Tryptophan on a loop: a workshop on one binding site

At the centre of this site is a tryptophan, carried on a loop of the target, with a proline, a glycine and a threonine following it. The target is a bacterial CENP-V/GFA domain-containing protein, and the sequence below may be only one domain of it. The binder is a 93-residue helical miniprotein. Every structure and every binding outcome here is computed; none is measured.

Target sequence: MGDISGKCLCEAVQYRICGSLGPIYNCHCSKCRRWHGAAFRTRASFKREQFSWLSGADNLSSYASSDNVTRYFCSTCGSPLISTYKDHPDVLGIALGGLEGDISGRPQAHLFTDSKASWHQITDDLPQHSGWPGTESAVRKTVD
Starting binder: SEEIERIKEETIRKMVELAREVLRNGGKPSEEIVRRFKEVLREGYERMIEEAGDEWEKAARRMVRDFWMEHPHEALVFVEGMREVFNEFRRRQ

The two are predicted to dock like this:
């Protein structure tokens, strides 16, 4: 229905996502923590066809963090932007921190909590999963 | 392998069909649809064991990841069912 827009810290890179995002997750894996310098990456996926660069597409750098995942960020300010997936070329991931305005979705779960930062405590009651939900033992809401 | 990829694709297609039936009706899956979903997934895992033996768990994890990546709204419908079947098969091993 409505469009979602976002930008990097220096505002040189701006983008638009048409339609709705996939489910929103807080990913605690070590690569997400290192990339964002944070306890977790709040992210969602969506289809590539929904995505447009509004400005600054020539101001991007990238890093292939694995054979499957390439991470794109602003070459000027370093802000994380999107991720692409070799195994799923029609899917993009987005860091929610750059989105402007409110969105209808809310985080649905924590993923990869076996890699959670030891100095961070999850205090909400969202489900926690050690990996992709459905291939690991369910982990109850936890307060360490 | 080519056969593992075929098993994954066929299993995901069936799971998506069941999830979309639930999503069209606006909500929670019935006990019957959950049962049908679990049967689909059990067959998929049984075929993976036949084809890959000890590597079935790696194939299963890859299939569930692909399901989430390509069909995240559908995958949300059956999280508990996926967990139950996966753990059922891990206990068999």
């Amino acid at each position: 229905m409505g469009d979602i827009s976002g930008k990097c810290l220096c505002e040189a890179v701006q983008y638009r996502i048409c339609g709705s995002l996939g489910p929103i997750y807080n990913c605690h894996c070590s690569k997400c923590r290192r990339w964002h310098g944070a306890a977790f990456r709040t992210r969602a996926s969506f289809k590539r066809e929904q995505f447009s660069w509004l400005s600054g597409a020539d101001n991007l750098s990238s890093y292939a963090s694995s054979d499957n995942v390439t991470r794109y960020f602003c070459s000027t300010c370093g802000s994380p932007l999107i991720s692409t997936y070799k195994d799923h070329p029609d899917v993009l991931g987005i860091a929610l921190g750059g989105l402007e305005g409110d969105i209808s979705g809310r985080p649905q779960a924590h993923l990869f909590t076996d890699s959670k930062a030891s100095w961070h405590q999850i205090t909400d009651d969202l489900p926690q999963h050690s990996g992709w939900p459905g291939t690991e033992s369910a982990v109850r809401k936890t307060v360490d | 392998s080519e056969e593992i990829e075929r098993i994954k694709e066929e299993t995901i297609r069936k799971m998506v069909e069941l999830a979309r039936e639930v999503l069209r009706n606006g909500g929670k899956p019935s006990e019957e649809i959950v049962r049908r979903f679990k049967e689909v997934l059990r067959e998929g895992y049984e075929r993976m064991i036949e084809e890959a033996g000890d590597e079935w768990e790696k194939a299963a994890r890859r299939m569930v990841r692909d399901f989430w990546m390509e069909h995240p709204h559908e995958a949300l419908v059956f999280v508990e069912g996926m967990r139950e079947v996966f753990n059922e098969f891990r206990r068999r091993q």

The tryptophan is target Trp132, and its neighbours are Pro133, Gly134 and Thr135. The binder meets the target mostly through helices 3 and 4. On helix 3, binder Trp68 packs against target Tyr25, Trp132 and Pro133, Met69 reaches Tyr85, His88, Val91 and Trp132, and Asp66 hydrogen-bonds to His88. Arg62 and Arg65 form salt bridges with target Asp87, and Glu70 forms one with Lys47. On helix 4, Pro72, His73 and Leu76 lie against target Pro23, while Arg83 and Phe86 lie along residues 135 to 138. Each candidate below is compared with the working design, which changes only when a candidate is predicted to beat it.

1. Problem: Could you say whether Val64 to Ile, Asp66 to Gly, Leu76 to Ile and Met82 to Glu are likely to hurt the interaction with the target?
Solution: Yes, binding is predicted to be worse, and the working design stays. Ile64 keeps Thr135 and adds Gly134, and Glu82 still packs on Gly134. Gly66, however, loses its hydrogen bond and packing on His88, Ile76 loses Pro23, and Arg65 loses its salt bridge with Asp87. Binder Asn87 gains a bond to the backbone of Glu136. Glycine has no side chain to offer His88, which probably contributes, though the four mutations are not separated.

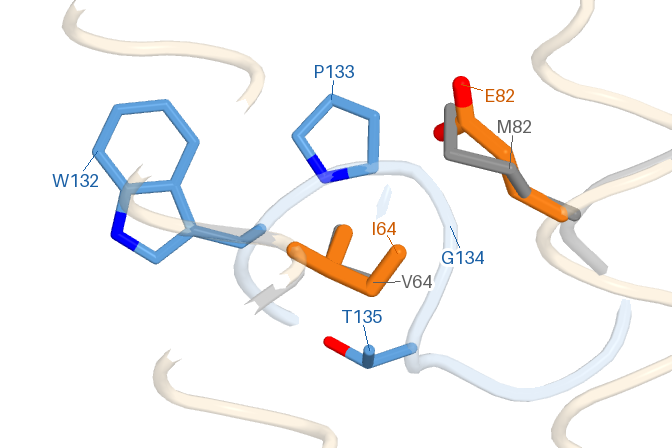
Val64 to Ile and Met82 to Glu near target Trp132, Pro133, Gly134 and Thr135, with old side chains gray, new ones orange and target residues blue. Each close-up shows one of several predicted models, with close polar atoms joined by dashes; the discussion ignores those that don't recur across predictions.

2. Problem: Hypothetically, would Glu70 to Ala with Pro72 to Gln make this binder worse at binding the target, or better?
Solution: Worse, by prediction, so neither is kept. Glu70 on helix 3 had a salt bridge and a backbone hydrogen bond to Lys47, plus a bond to His88; Ala70 only grazes His88 and Val91. Gln72 still packs on Pro23. Arg83 gains contacts with His129 and Glu136, while Met69 loses Val91. Alanine is small and uncharged, so it likely cannot replace what glutamate did.

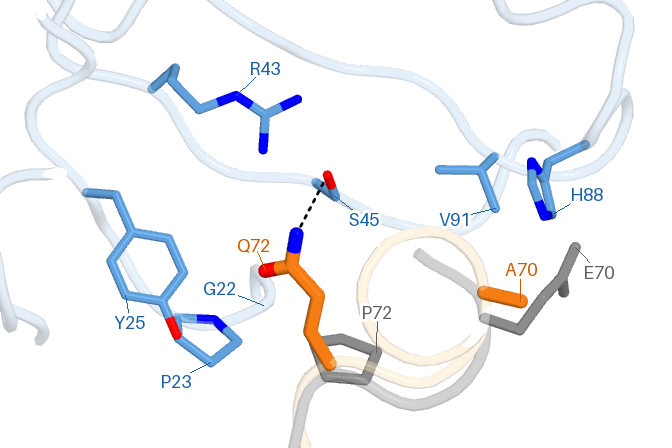
Glu70 to Ala and Pro72 to Gln, with target Gly22, Pro23, Tyr25, Arg43, Ser45, His88 and Val91.

3. Problem: Report the expected binding outcome of Val64 to Trp, Trp68 to Ser and Met69 to Ser relative to the working design.
Solution: Likely impaired, and by a large margin; the working design stands. The model no longer settles on a reliable placement, so there are no new contacts to read. Before, Val64 packed on Thr135, while Trp68 and Met69 covered Trp132 and its surroundings. Two small polar serines in place of large nonpolar side chains probably strip away much of that packing.

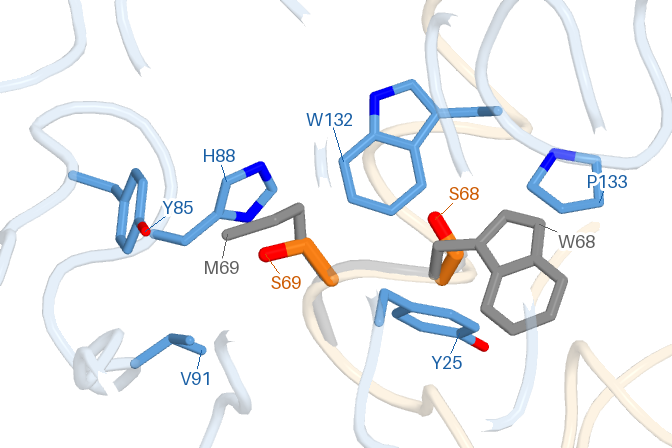
Trp68 to Ser and Met69 to Ser, laid onto the earlier design's pose, with target Tyr25, Tyr85, His88, Val91, Trp132 and Pro133.

4. Problem: Should I expect Arg61 to Trp with Pro72 to Glu to leave binding to the target intact, or change it?
Solution: Change it, much for the worse, according to the prediction, and both are dropped. Again no dependable pose emerges. Arg61, on helix 3, had hydrogen-bonded to the backbone of Thr135 and packed on that residue, and Pro72 had packed on Pro23. Tryptophan lacks arginine's charge and is bulky, which may suit this spot poorly, but the pair cannot be untangled.

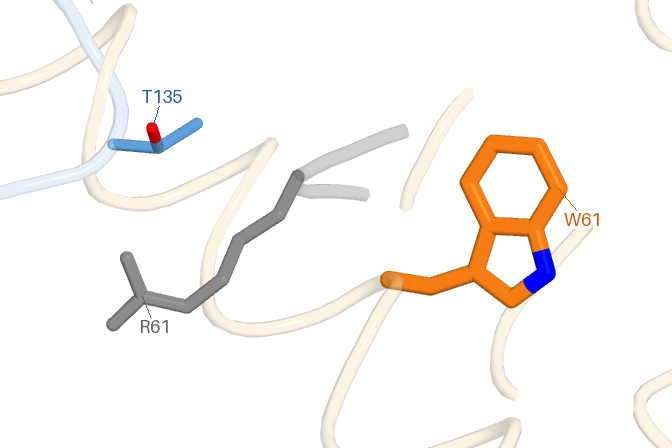
Arg61 to Trp, laid onto the earlier design's pose, with target Thr135.

5. Problem: Suppose the working design acquires Glu70 to Leu and Pro72 to Ala. Which direction would binding move?
Solution: Sharply downward, most likely, so the working design is unchanged. Leu70 still packs on His88 but loses the hydrogen bonds and the salt bridge with Lys47. Ala72 keeps its packing on Pro23, and Met69 loses Val91. A nonpolar side chain cannot answer the polar and charged groups around position 70, a probable part of the cost.

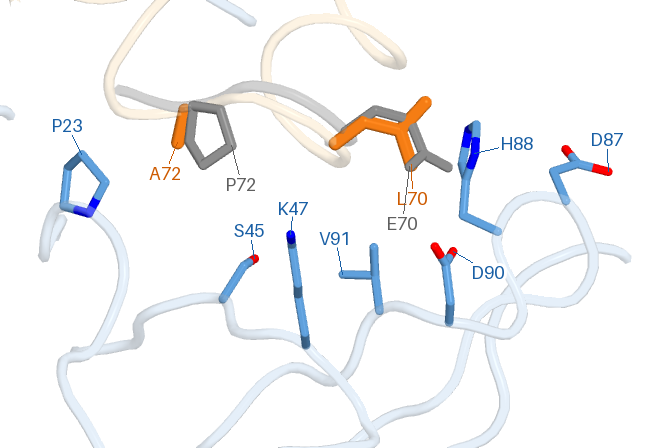
Glu70 to Leu and Pro72 to Ala, with target Pro23, Ser45, Lys47, Asp87, His88, Asp90 and Val91.

6. Problem: Can the variant with Arg65 to Tyr, Glu70 to Gln and Arg83 to Tyr out-bind the working design?
Solution: Yes, it is predicted to, and all three mutations are carried forward. Tyr65 gives up the salt bridge with Asp87, bonds to Asn68 and keeps Trp132. Gln70 loses Lys47 but holds His88 and adds Asp90. Tyr83, on helix 4, bonds to His129 and packs on His129, Pro133, Gly134, Glu136 and Ser137. Met69 loses Trp132. Tyrosine combines an aromatic face with a polar group, which probably suits the mixed surface at position 83.

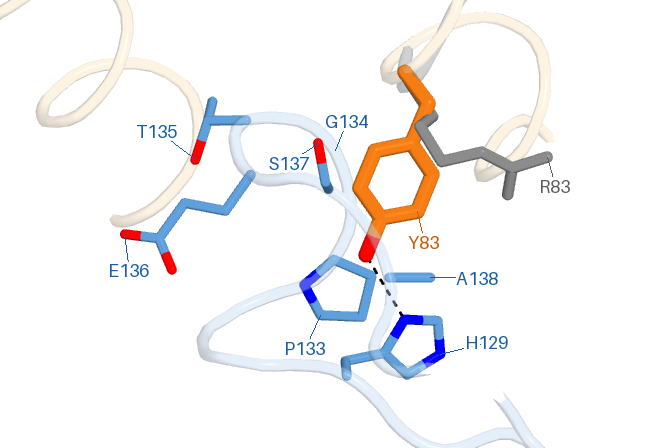
Arg83 to Tyr, with target His129, Pro133, Gly134, Thr135, Glu136, Ser137 and Ala138.

7. Problem: Are Ala60 to Pro, Asp66 to Leu, Trp68 to Tyr and Met82 to Leu, taken together, likely to hurt the interaction?
Solution: Yes, they are predicted to hurt it badly, and none is kept. Tyr68 and Leu82 preserve the contacts of the residues they replace, and position 60 had only grazed Thr135. Leu66 still packs on His88 but loses the hydrogen bond. Gln70 loses His88 and Asp90, and His73 loses Gly22, outweighing new contacts from Tyr65 to His88 and Met69 to Trp132. Leucine's side chain cannot hydrogen-bond, a likely factor.

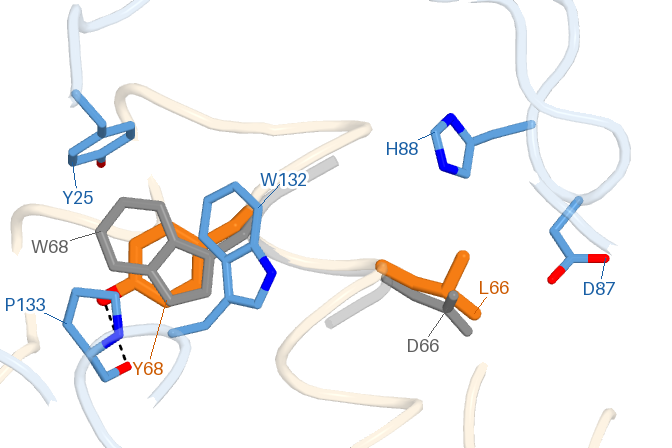
Asp66 to Leu and Trp68 to Tyr, with target Tyr25, Asp87, His88, Trp132 and Pro133.

8. Problem: Would Arg61 to Lys, Asp66 to Glu and Phe86 to Tyr make the binder better or worse?
Solution: Worse, the prediction says, so the working design remains. Lys61 packs on Thr135 but loses the bond to its backbone and a salt bridge with Glu136. Glu66 packs on His88 without the hydrogen bond, and Gln70 loses Asp90. Tyr86 packs on Thr135 just as Phe86 did. Positions 61 and 66 keep their charge, so side-chain size probably matters there too.

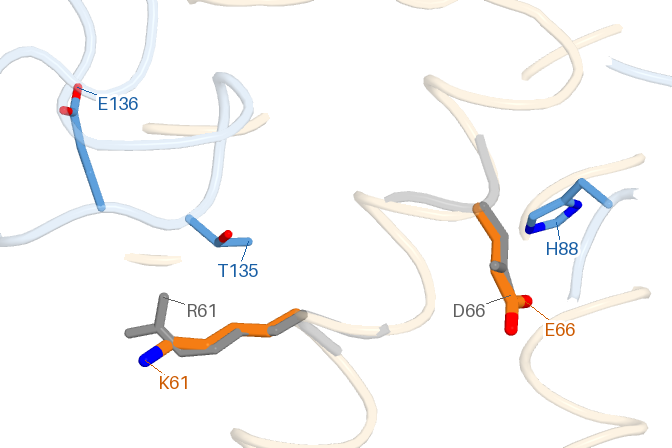
Arg61 to Lys and Asp66 to Glu, with target His88, Thr135 and Glu136.

9. Problem: Report the expected outcome of Arg61 to Lys, Val64 to Ser, Asp66 to Glu and Tyr83 to Trp.
Solution: Likely far weaker than the working design, which stays. Lys61 now merely grazes Thr135 and Glu136, and Glu66 again lacks the bond to His88. Ser64 packs on Thr135 and gains a bond to the backbone of Pro133. Trp83 keeps only Gly134, through packing and a backbone-to-backbone bond. Tryptophan is larger than tyrosine, and its bulk may fit poorly here.

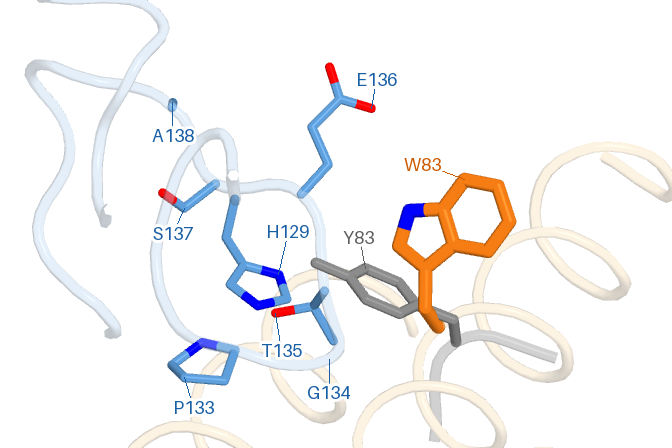
Tyr83 to Trp, with target His129, Pro133, Gly134, Thr135, Glu136, Ser137 and Ala138.

10. Problem: Should I expect Tyr45 to Lys, Met69 to Ala and Leu76 to Lys to leave binding intact, or change it?
Solution: Change it, greatly for the worse, by prediction; all three are discarded. The modelled complex loses its reliable placement. Tyr45, on helix 2, and Leu76 had made only glancing contacts, whereas Met69 had packed on Tyr85, His88 and Val91. Alanine is much smaller than methionine, so lost packing there is a plausible contributor.

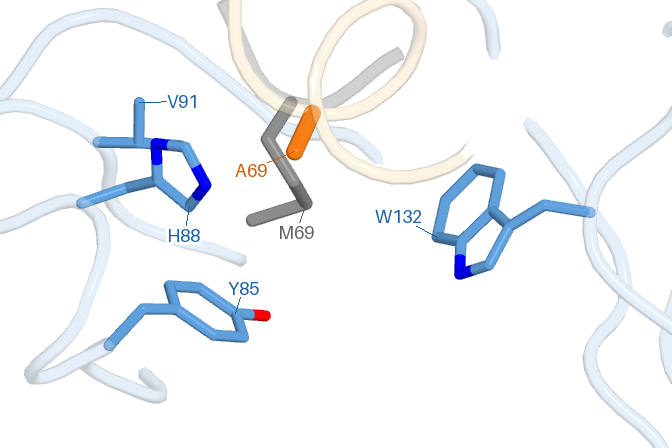
Met69 to Ala, laid onto the earlier design's pose, with target Tyr85, His88, Val91 and Trp132.

11. Problem: If the working design takes on Tyr65 to Phe and Leu76 to Phe, which way does binding move?
Solution: Steeply downward, most likely, so it keeps Tyr65 and Leu76. No trustworthy pose remains. Tyr65 had bonded to Asn68 and packed on Trp132; Leu76 had only brushed Pro23, Tyr25 and Gln108. Phenylalanine lacks tyrosine's polar group, but losing one bond seems too little to explain so large a fall.

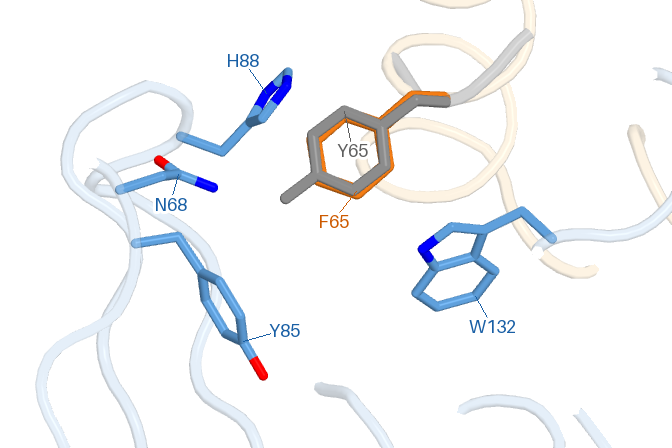
Tyr65 to Phe, with target Asn68, Tyr85, His88 and Trp132.

12. Problem: Can the variant with Asp66 to Glu, Phe86 to Ile and Arg90 to Leu out-bind the working design?
Solution: No, it is predicted to fall far short, and nothing is carried forward. Ile86 loses its packing on Thr135, barely meeting Gly134 and Glu136. Leu90 gains packing on Ser137, and Val64 picks up Gly134 as Met82 loses it. Glu66 keeps its packing on His88 but not the hydrogen bond. Glutamate is longer than aspartate, which may spoil that bond.

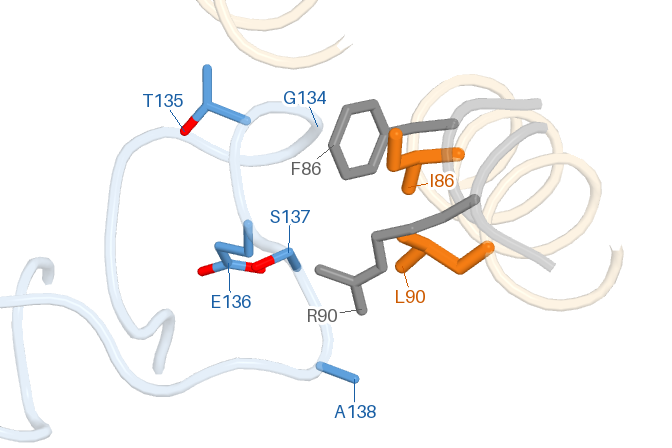
Phe86 to Ile and Arg90 to Leu, with target Gly134, Thr135, Glu136, Ser137 and Ala138.

13. Problem: Is adding Pro72 to Gly and Phe86 to Gln likely to hurt the interaction with the target?
Solution: No, it should actually help, by prediction, and both mutations join the working design. Gly72 only grazes Pro23 and Tyr25. Gln86 swaps packing on Thr135 for packing on Gly134 and bonds to the backbone of Gly134 and Glu136. Elsewhere, Val64 gains Gly134, His73 bonds to the backbone of Leu21 and Leu76 packs on Gln108, while Tyr65 loses its bond to Asn68 and Gln70 its bonds to His88 and Asp90. Glutamine can bond to exposed backbone where phenylalanine cannot, a likely benefit.

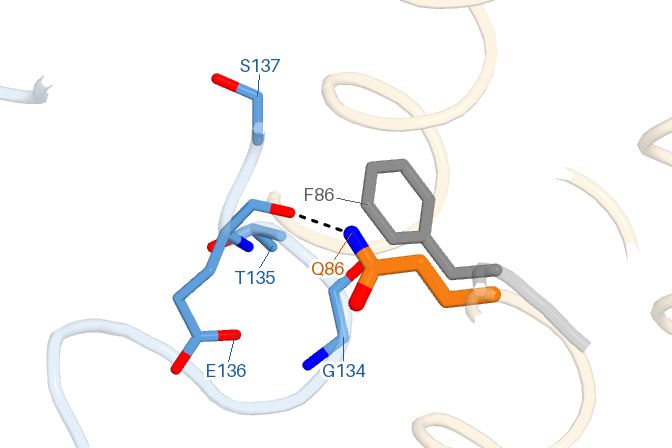
Phe86 to Gln, with target Gly134, Thr135, Glu136 and Ser137.

14. Problem: Would Val64 to Phe with Tyr83 to Phe make this binder worse or better?
Solution: Much worse, according to the prediction, so the working design holds. Phe83 still packs on His129, Pro133 and Glu136 but loses hydrogen bonds to His129 and Glu136. Phe64 keeps Gly134 and loses Thr135. Tyr65 regains Asn68 and Trp68 regains Tyr25, without rescuing the result. Phenylalanine has no hydroxyl, which probably accounts for the lost bonds at position 83.

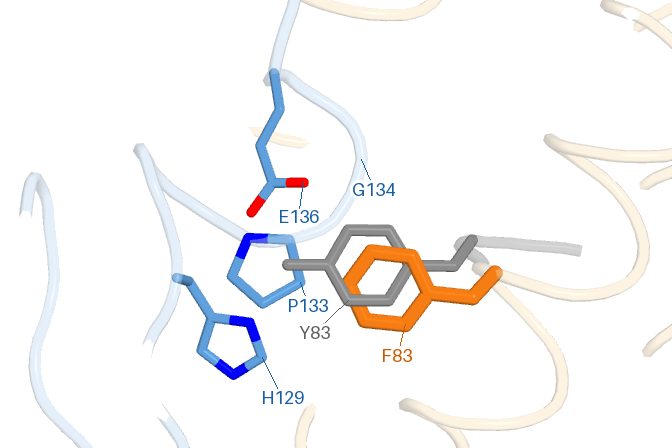
Tyr83 to Phe, with target His129, Pro133, Gly134 and Glu136.

15. Problem: Report the expected outcome of Tyr45 to Leu, Arg61 to Tyr and Gln70 to Ser.
Solution: Likely much poorer than the working design, which is retained. The model finds no dependable arrangement. Arg61 had packed on Thr135 and Ser137, Gln70 on His88, and Tyr45 had only skimmed Gly134. Serine is shorter than glutamine and may not cover His88, but the share of each mutation is unknown.

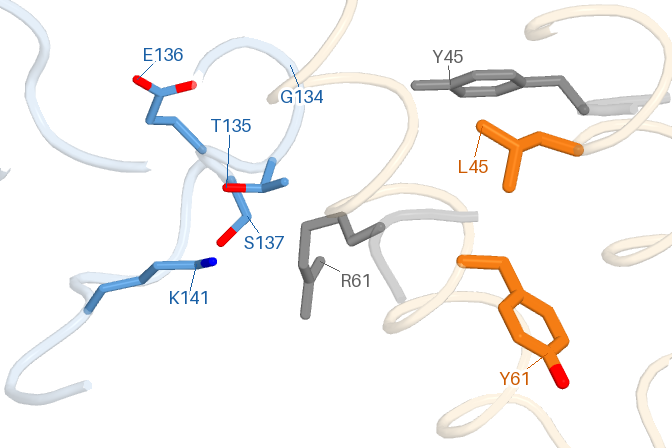
Tyr45 to Leu and Arg61 to Tyr, laid onto the earlier design's pose, with target Gly134, Thr135, Glu136, Ser137 and Lys141.

16. Problem: Should I expect Glu43 to Arg, Arg62 to Lys, Gln86 to Tyr and Phe89 to Gln to leave binding intact, or change it?
Solution: Change it, for the better, by prediction; all four are carried forward. Positions 43 and 89 have no steady target contact before or after. Lys62 loses the salt bridge with Asp87. Tyr86 gives up its backbone bonds and packs on Thr135. Tyr65 regains Asn68, Trp68 regains Tyr25 and Met69 regains Trp132, while Val64 loses Gly134 and Tyr83 its bond to Glu136. The contacts explain the gain only in part.

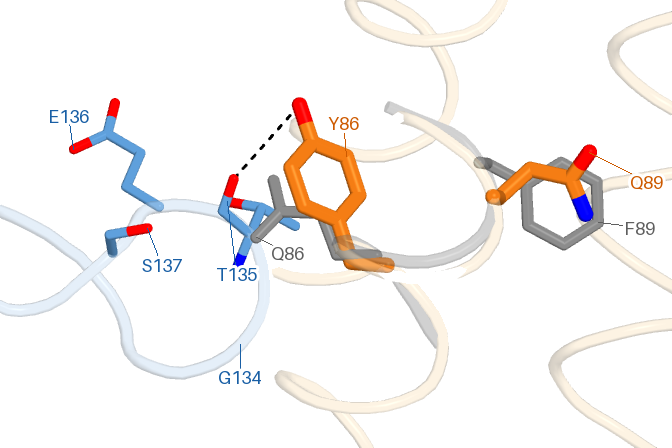
Gln86 to Tyr and Phe89 to Gln, with target Gly134, Thr135, Glu136 and Ser137.

17. Problem: Suppose the working design acquires Asp66 to Glu and Met69 to Ile. Where would binding go?
Solution: Far downward, most likely, and neither is kept. Ile69 holds Trp132 but loses Tyr85 and His88. Glu66 once more packs on His88 without bonding to it, and Gln70 loses Lys47 and Asp90. Isoleucine is shorter and branched, so it probably reaches less of this surface than methionine.

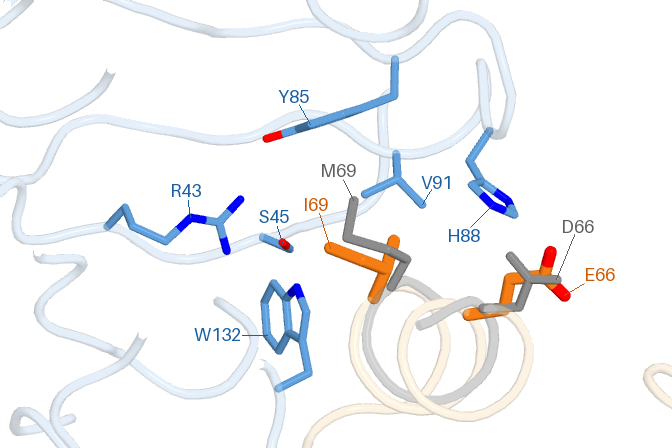
Asp66 to Glu and Met69 to Ile, with target Arg43, Ser45, Tyr85, His88, Val91 and Trp132.

The best design overall is therefore the one reached at candidate 16, and it is predicted to bind far better than the starting binder.

Final binder: SEEIERIKEETIRKMVELAREVLRNGGKPSEEIVRRFKEVLRRGYERMIEEAGDEWEKAARKMVYDFWMQHGHEALVFVEGMYEVYNEQRRRQ

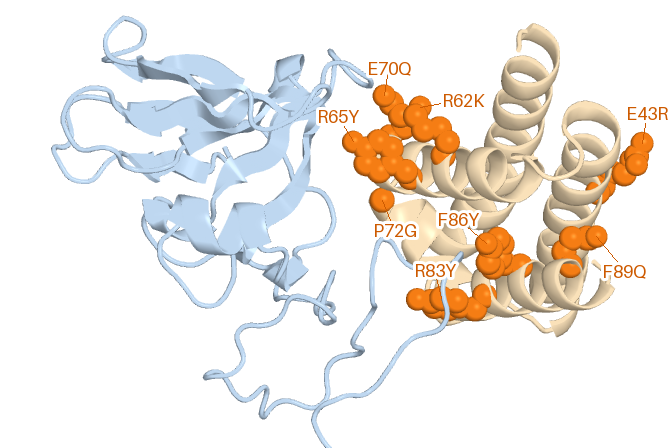
The whole final complex, with the target pale blue, the binder pale orange and the side chains that differ from the start shown as orange spheres.

What does this target want from a binder? The predictions favor a large aromatic at position 68 against Trp132 and Pro133, and a long, flexible methionine at 69; serine, alanine and isoleucine at 69 all appear in losing candidates. Around His88 they favor aspartate at 66, since glycine, leucine and glutamate each lose its hydrogen bond, and a polar glutamine at 70. Tyrosine looks suited to 65 and 83, where it pairs an aromatic face with a polar group. Arginine at 61 and a small valine at 64 outlast every replacement tried. Position 86 is more tolerant: glutamine and then tyrosine both appear in improved designs, while isoleucine appears only in a losing one. Position 72 seems to need little, as glycine is accepted there. What to avoid, it seems, is shrinking the packing around Trp132 or removing polar groups near His88 and His129. Most mutations were tested in company, so these remain leanings rather than rules.